Substitutions in a minibinder against ureidoglycolate hydrolase

Target, bacterial ureidoglycolate hydrolase: MPKMTTQPAGTGRHVTVHATRLTAEAFQPYGRVISTARADLTRKDGDFTARLHVSHRVPAVIENINRHMDHSQLFIPLGGAPVVIVVAPPDQPMDGFDPSTIVAFVADGTQAFTFDAGTWHIEPRALVSDTCNLINVQTRGYERHTELIRFAEHHVNVALTIDVAGL

Starting binder: HKKKLVRVVIVKIEKDGERWYMPVVIYKDEDGKYWIKTKTINDADLIEDVIKEYAAIKDIDDKDNN

Predicted complex (target, then binder):
């Protein structure tokens, strides 16, 4: 059972995450923003595959976050639709995860991006439309190496606010 | 289904000092549905050949969608 720290017993915790515009510099702790036709991925085991993924509109409340310790992962947005990226640093432990480290970005739908192995994330979500299309590149069998934190089990509410100008 | 190529991304994969390449070729059909074809190779000199082969594909059936 993952364990979150920093809060007294018996009280709920509310965290608000404010989304900002995706830049390569701001994203550096979590992964790379891909502005060319090349993406660099790493793995320990398993073969990378590419899969078509339909993602839904971003919720106001983020219910969980996960990570894959054995491989990096690439998402390629299609059709130019903006997406929301929610991450936390890979040095955050499963036991003692600090939800105040969660950050969010808005990508304009023209750039692919990677998550480093161990970066906490949710699947990228559509910002404007009900759905968006992405290519998801990750290892076959990734489920066996996924660590998951469900915020409700830890009495944490994670709310997302998106007011990035110029979107 | 008649498909049109819309994007290519070359994925470079590193494991323990070994280097592999996976061109990801992305198509869109007449109904707006996306399709992909990939191949993992260990010789960078083959990347262009794979992309040219996949760019020539006009009909991708459902069993070929990666």
């Amino acid at each position: 059972m993952p364990k979150m720290t920093t809060q007294p017993a018996g009280t709920g915790r509310h965290v608000t995450v404010h989304a900002t515009r995706l830049t390569a510099e701001a994203f550096q702790p979590y992964g790379r923003v891909i502005s060319t036709a090349r993406a660099d991925l790493t793995r320990k085991d398993g073969d990378f595959t590419a899969r078509l993924h339909v993602s839904h509109r971003v919720p106001a409340v983020i219910e969980n976050i996960n990570r894959h310790m054995d491989h990096s992962q690439l998402f390629i947005p299609l059709g130019g639709a903006p997406v929301v990226i929610v991450v936390a640093p890979p040095d955050q432990p499963m036991d003692g995860f600090d939800p105040s480290t969660i950050v969010a970005f808005v990508a304009d739908g023209t750039q692919a991006f990677t998550f480093d192995a161990g970066t906490w994330h949710i699947e990228p979500r559509a910002l404007v439309s009900d759905t968006c299309n992405l290519i998801n590149v990750q290892t076959r069998g990734y489920e066996r190496h996924t660590e998951l934190i469900r915020f409700a089990e830890h009495h944490v509410n994670v709310a997302l606010t998106i007011d990035v100008a110029g979107l | 289904h008649k498909k049109k190529l819309v994007r290519v991304v070359i994925v470079k994969i590193e494991k323990d000092g070994e280097r592999w390449y996976m061109p990801v070729v992305i198509y869109k059909d007449e109904d707006g549905k996306y399709w992909i074809k990939t191949k993992t190779i260990n010789d960078a000199d083959l990347i262009e050949d794979v992309i040219k082969e996949y760019a020539a594909i006009k009909d991708i059936d459902d069993k070929d969608n990666n």

The structures and binding effects described here are computed predictions, so experiments might show something different.

1. Could you help me understand how I10L affects the binder's recognition of the target? Prediction: Recognition looks essentially the same. In the binder's first strand, I10 forms backbone hydrogen bonds with target A37 and A39. Leucine keeps them, as expected for bonds that involve no side chain. The starting design remains the running best.

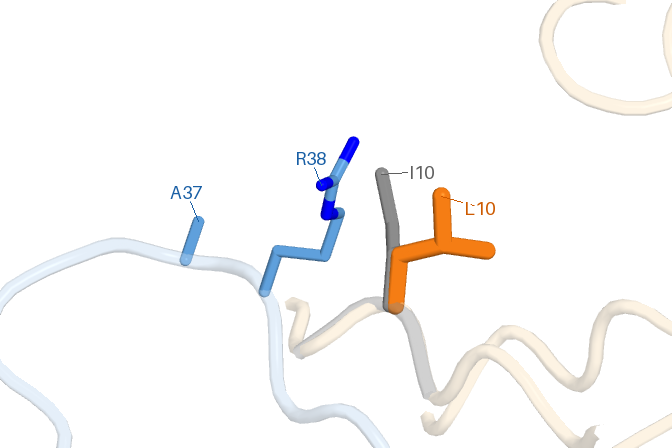
I10L beside target A37 and R38, with the old side chain in gray, the new one in orange and target residues in blue. Each close-up shows one of several predicted models, with close polar atoms joined by dashes; the text counts only contacts that most of the models share.

2. Suppose N66D is introduced into the binder. What happens to its binding? Prediction: Probably little change at all. N66 ends the binder in a loop and only grazes target A50 and R51. Aspartate brushes A50 alone, so there seems to be little at stake here.

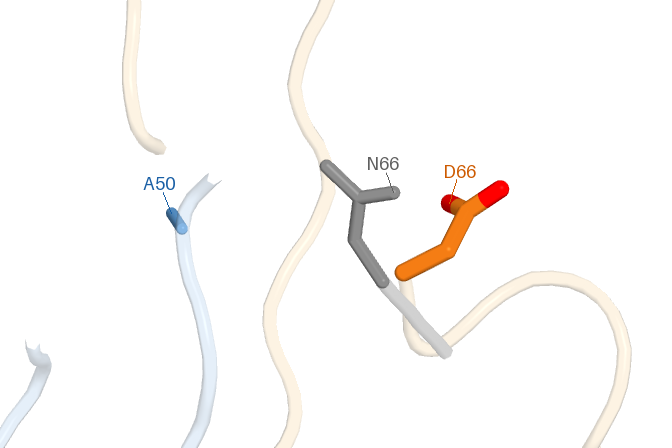
N66D near target A50.

3. Rank Y34T against the running best: which binds more strongly? Prediction: The running best does. Y34, in the binder's third strand, rests against target L52, L78 and N133. The variant cannot be placed reliably on the target, so its contacts are unknown, but threonine is probably too short to cover the patch beneath the ring.

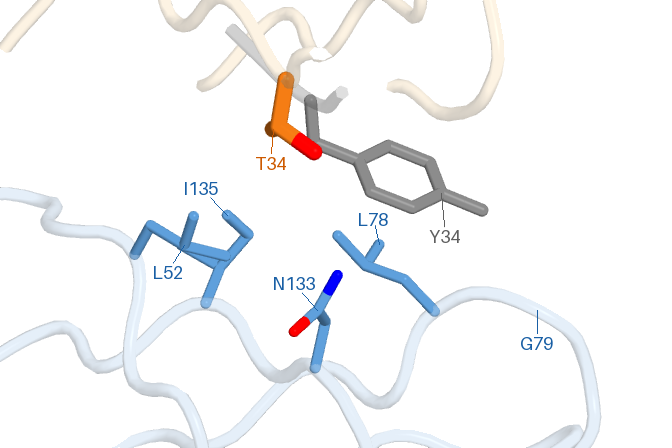
Y34T with target L52, L78, G79, N133 and I135.

4. Does M22V enhance binding to the target? Prediction: No, it reduces binding. M22 reaches from the binder's second strand to the ring of target F48. No dependable bound structure emerges with valine, though a short, branched side chain may lack the reach of flexible methionine.

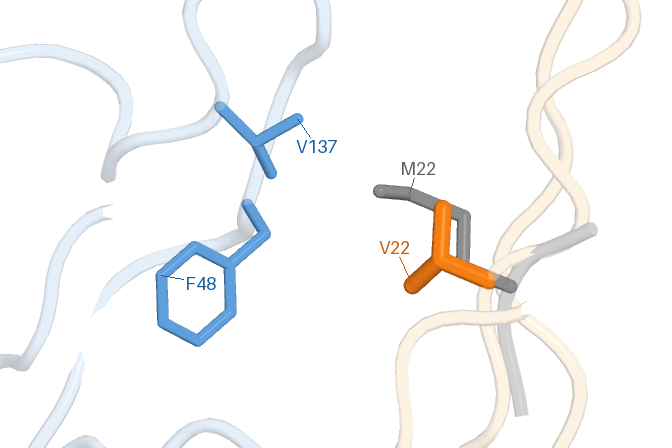
M22V with target F48 and V137.

5. What's the binding outcome of K12P? Prediction: No meaningful shift. The backbone of K12, in the binder's first strand, pairs with target A39 and L41. Proline has no amide hydrogen to donate and keeps only the L41 bond, but it nestles against target A39 and D40. Binder V11 gains contact with target L74, while binder R7 and I26 lose target I76. The gains and losses may cancel.

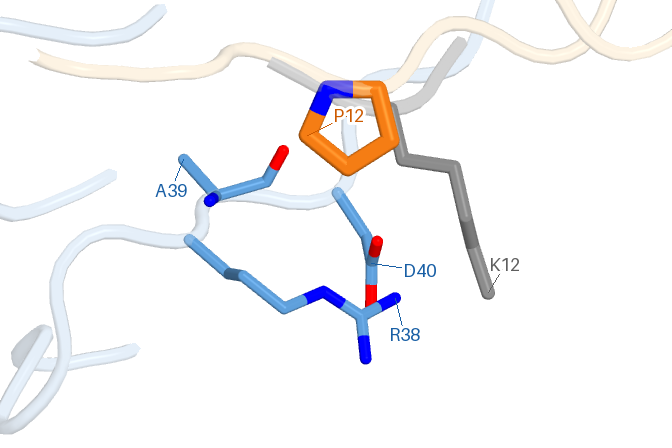
K12P beside target R38, A39 and D40.

6. How does Y34R affect recognition of the target? Prediction: Recognition suffers badly. The tyrosine lying against target L52, L78 and N133 gives way to a flexible, charged side chain, and the variant has no trustworthy placement. A patch built around two leucines is presumably a poor home for that charge.

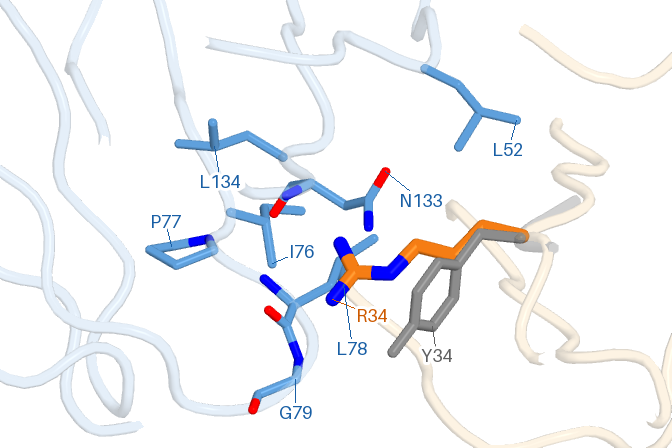
Y34R laid onto the earlier design's pose, with target residues including L52, L78 and N133.

7. Suppose the binder carries K12R. What happens to binding? Prediction: Probably very little. Arginine keeps the backbone bonds to target A39 and L41 and adds a salt bridge to target D40. It also brings its positive charge close to target R38, and that repulsion may offset the attraction.

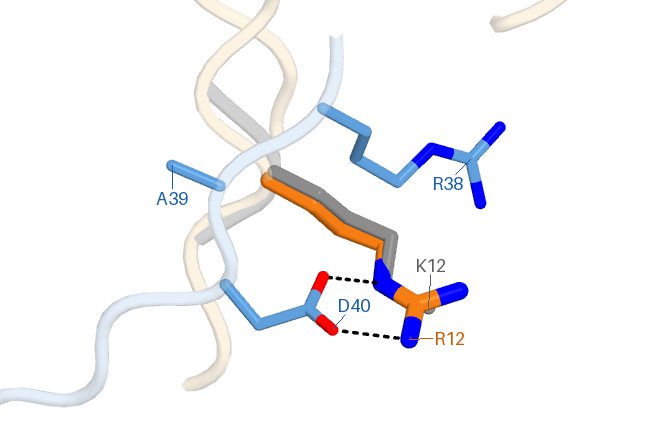
K12R beside target R38, A39 and D40.

8. Which binds more strongly, K12V or the running best? Prediction: The variant appears much stronger. Valine preserves the backbone bonds to target A39 and L41 and adds packing against target R38 and D40. A close fit against this target strand plausibly explains the gain, even though binder R19 now sits near the like charge of target R38. K12V is carried forward.

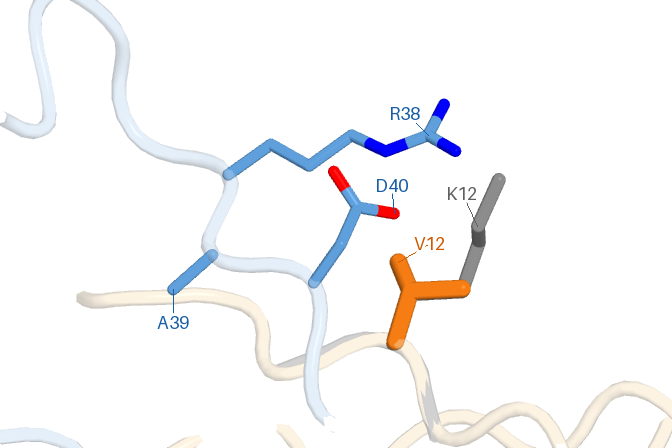
K12V beside target R38, A39 and D40.

9. Does Y34E enhance binding of the new running best? Prediction: No, it reduces binding sharply. Glutamate still touches target L78 and hydrogen bonds to target N133, but tyrosine's contact with target L52 is gone, and binder V12 loses target D40. The new bond apparently cannot repay the cost of trading a ring for a charge beside the leucines.

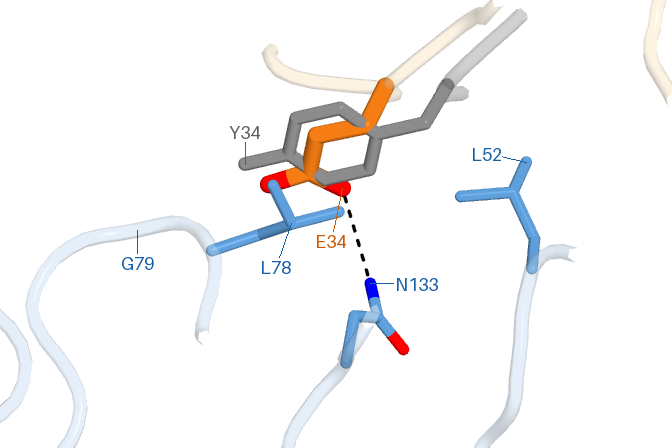
Y34E with target L52, L78, G79 and N133.

10. What's the binding outcome of I10L now that the binder has V12? Prediction: No meaningful shift. Leucine again keeps the backbone bonds to target A37 and A39. Binder V12 slips away from target D40 at no evident cost, which suggests that this contact is dispensable.

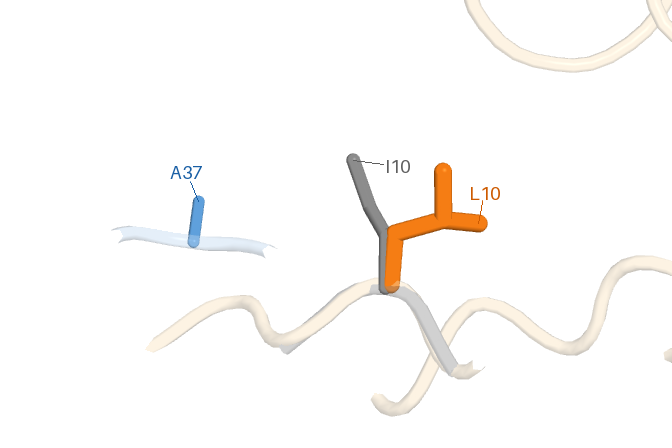
I10L near target A37.

11. Could you explain the effect of R19E on recognition? Prediction: Recognition improves. R19, in the binder's second strand, lies close to target R38, and glutamate turns that pairing of like charges into a salt bridge. This is the likeliest source of the gain, although binder R7 also acquires a hydrogen bond to the backbone of target T110, and binder E14 loses its backbone bond to target L41. R19E joins K12V in the running best.

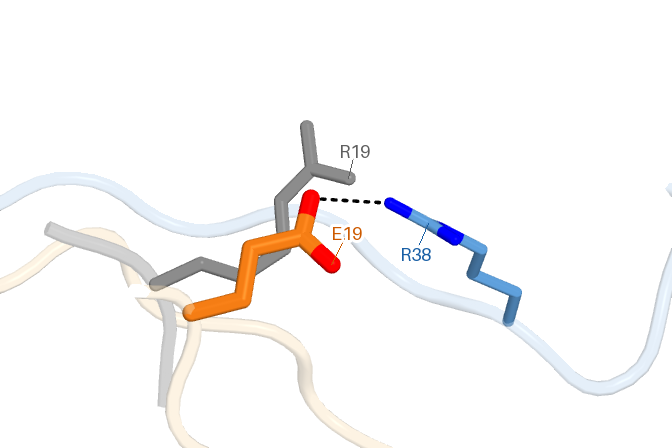
R19E beside target R38.

12. Suppose V8W is introduced. What happens to binding? Prediction: Probably little change. V8, in the binder's first strand, makes only glancing contact with target A37, and the much larger tryptophan does no more. Binder R7 loses its bond to target T110, which suggests that the bond matters little.

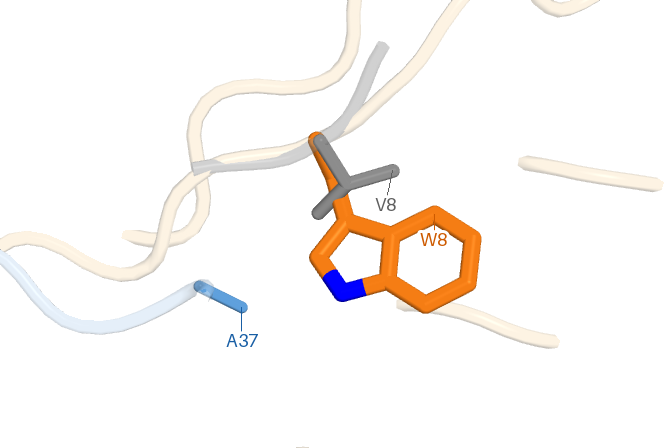
V8W near target A37.

13. Rank V12R against the running best: which is stronger? Prediction: The running best binds more strongly. Arginine keeps the backbone pairing and forms a salt bridge with target D40, but gives up valine's packing on target R38 and D40. Binder E19 loses its bridge to target R38, and binder Y34 its hydrogen bond to the backbone of target G79. New contacts from binder R7, I10 and E14 to target P77, R38 and L41, respectively, seem not to compensate.

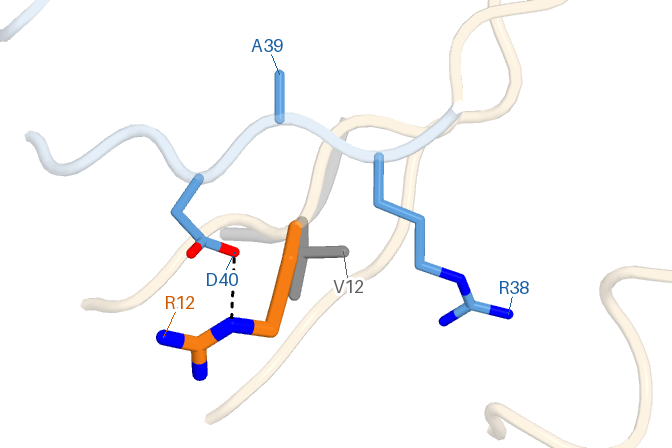
V12R beside target R38, A39 and D40.

14. Does the I36F variant enhance binding? Prediction: No, it reduces binding. I36, in the binder's third strand, sits among target A50, R51, L52 and I135. Phenylalanine loses the L52 contact, and binder V24 parts from target A50. The rigid ring may be the wrong shape for this spot, holding its neighbour off the surface.

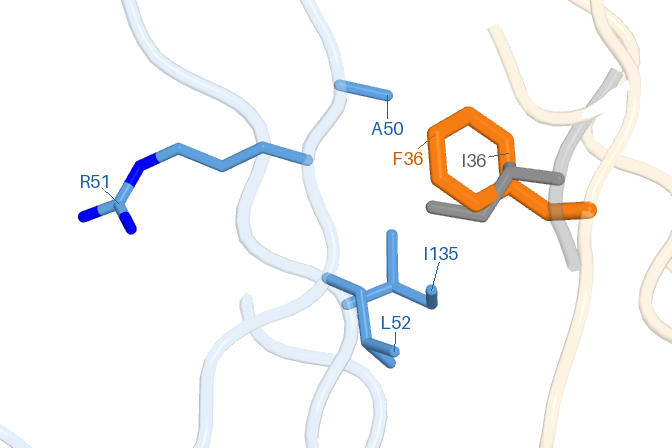
I36F with target A50, R51, L52 and I135.

15. What's the binding outcome of V12I? Prediction: A large reduction. Like valine, isoleucine lies against target R38 and D40 and pairs with target A39 and L41. Elsewhere, binder E19 loses its bridge to target R38, and binder R7 its bond to target T110. The extra carbon may disturb the arrangement around R38, but the contacts do not fully explain so large an effect.

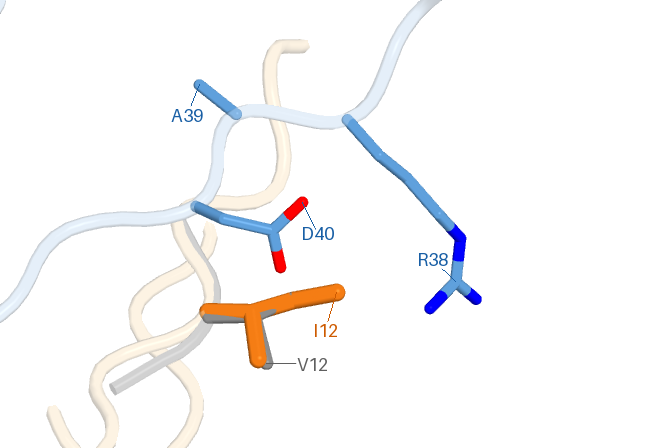
V12I beside target R38, A39 and D40.

16. What does I13Y do to recognition of the target? Prediction: Recognition improves. In the running best, I13 of the binder's first strand touches target F48, whereas tyrosine reaches both F48 and target R43. Its ring plausibly suits an aromatic neighbour and the flat end of an arginine. Binder E14 also gains a backbone hydrogen bond to target R43, binder K15 a salt bridge to target D47, and binder M22 contact with target T49, while binder V12 loses target D40. I13Y is carried forward.

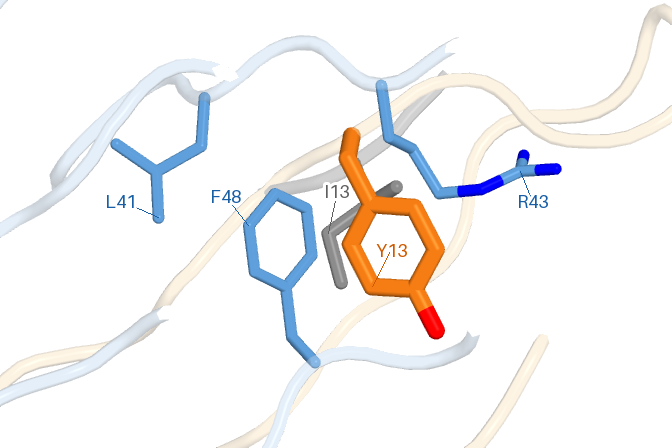
I13Y with target L41, R43 and F48.

17. Suppose V12E is introduced into this running best. What happens to binding? Prediction: Probably little change at all. Glutamate retains the backbone pairing and the packing on target R38, which binder I10 now touches too. It forms its own salt bridge to R38 as binder E19 loses one, and it sits near the like charge of target D40. The exchange appears roughly even, and the running best keeps valine.

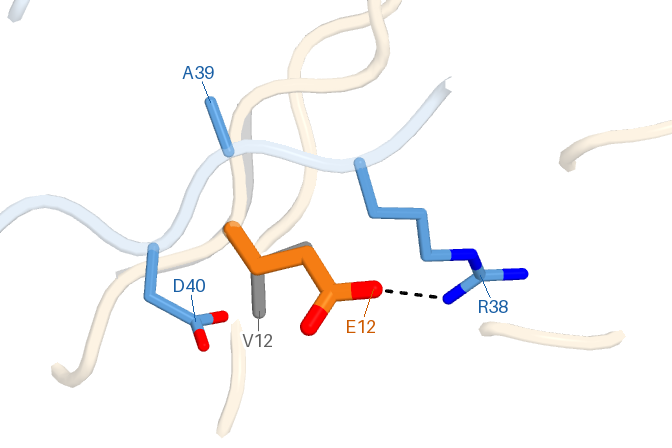
V12E beside target R38, A39 and D40.

The best design overall carries K12V, I13Y and R19E, and is predicted to bind far better than the start, with a confidently modelled interface.

Its sequence: HKKKLVRVVIVVYEKDGEEWYMPVVIYKDEDGKYWIKTKTINDADLIEDVIKEYAAIKDIDDKDNN

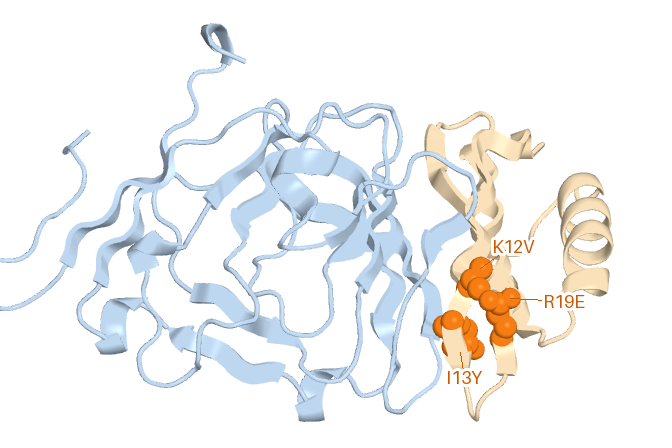
The final complex, with the target in pale blue, the binder in pale orange and the side chains changed by K12V, I13Y and R19E as orange spheres.

What does this target want from a binder? The predictions favor a first strand whose backbone, at positions 10 and 12, pairs with target A37, A39 and L41. They also favor close packing and an acidic partner for target R38, supplied by binder V12 and E19. Glutamate at binder position 12 does about as well as valine, perhaps by filling both roles, while arginine and especially isoleucine do worse.

Around target F48 and R43, the predictions favor tyrosine at binder position 13 and the long side chain of methionine at 22. On the largely nonpolar surface formed by target L52, L78 and I135, they favor tyrosine at binder position 34 and isoleucine at 36. Binder R7, V9, V11, V24 and I26 add packing, but no variant tests them.

The predictions argue against a small or charged residue at binder position 34, valine at 22, phenylalanine at 36 and a positive charge at 19. The substitutions tried at binder positions 8, 10 and 66 make little predicted difference.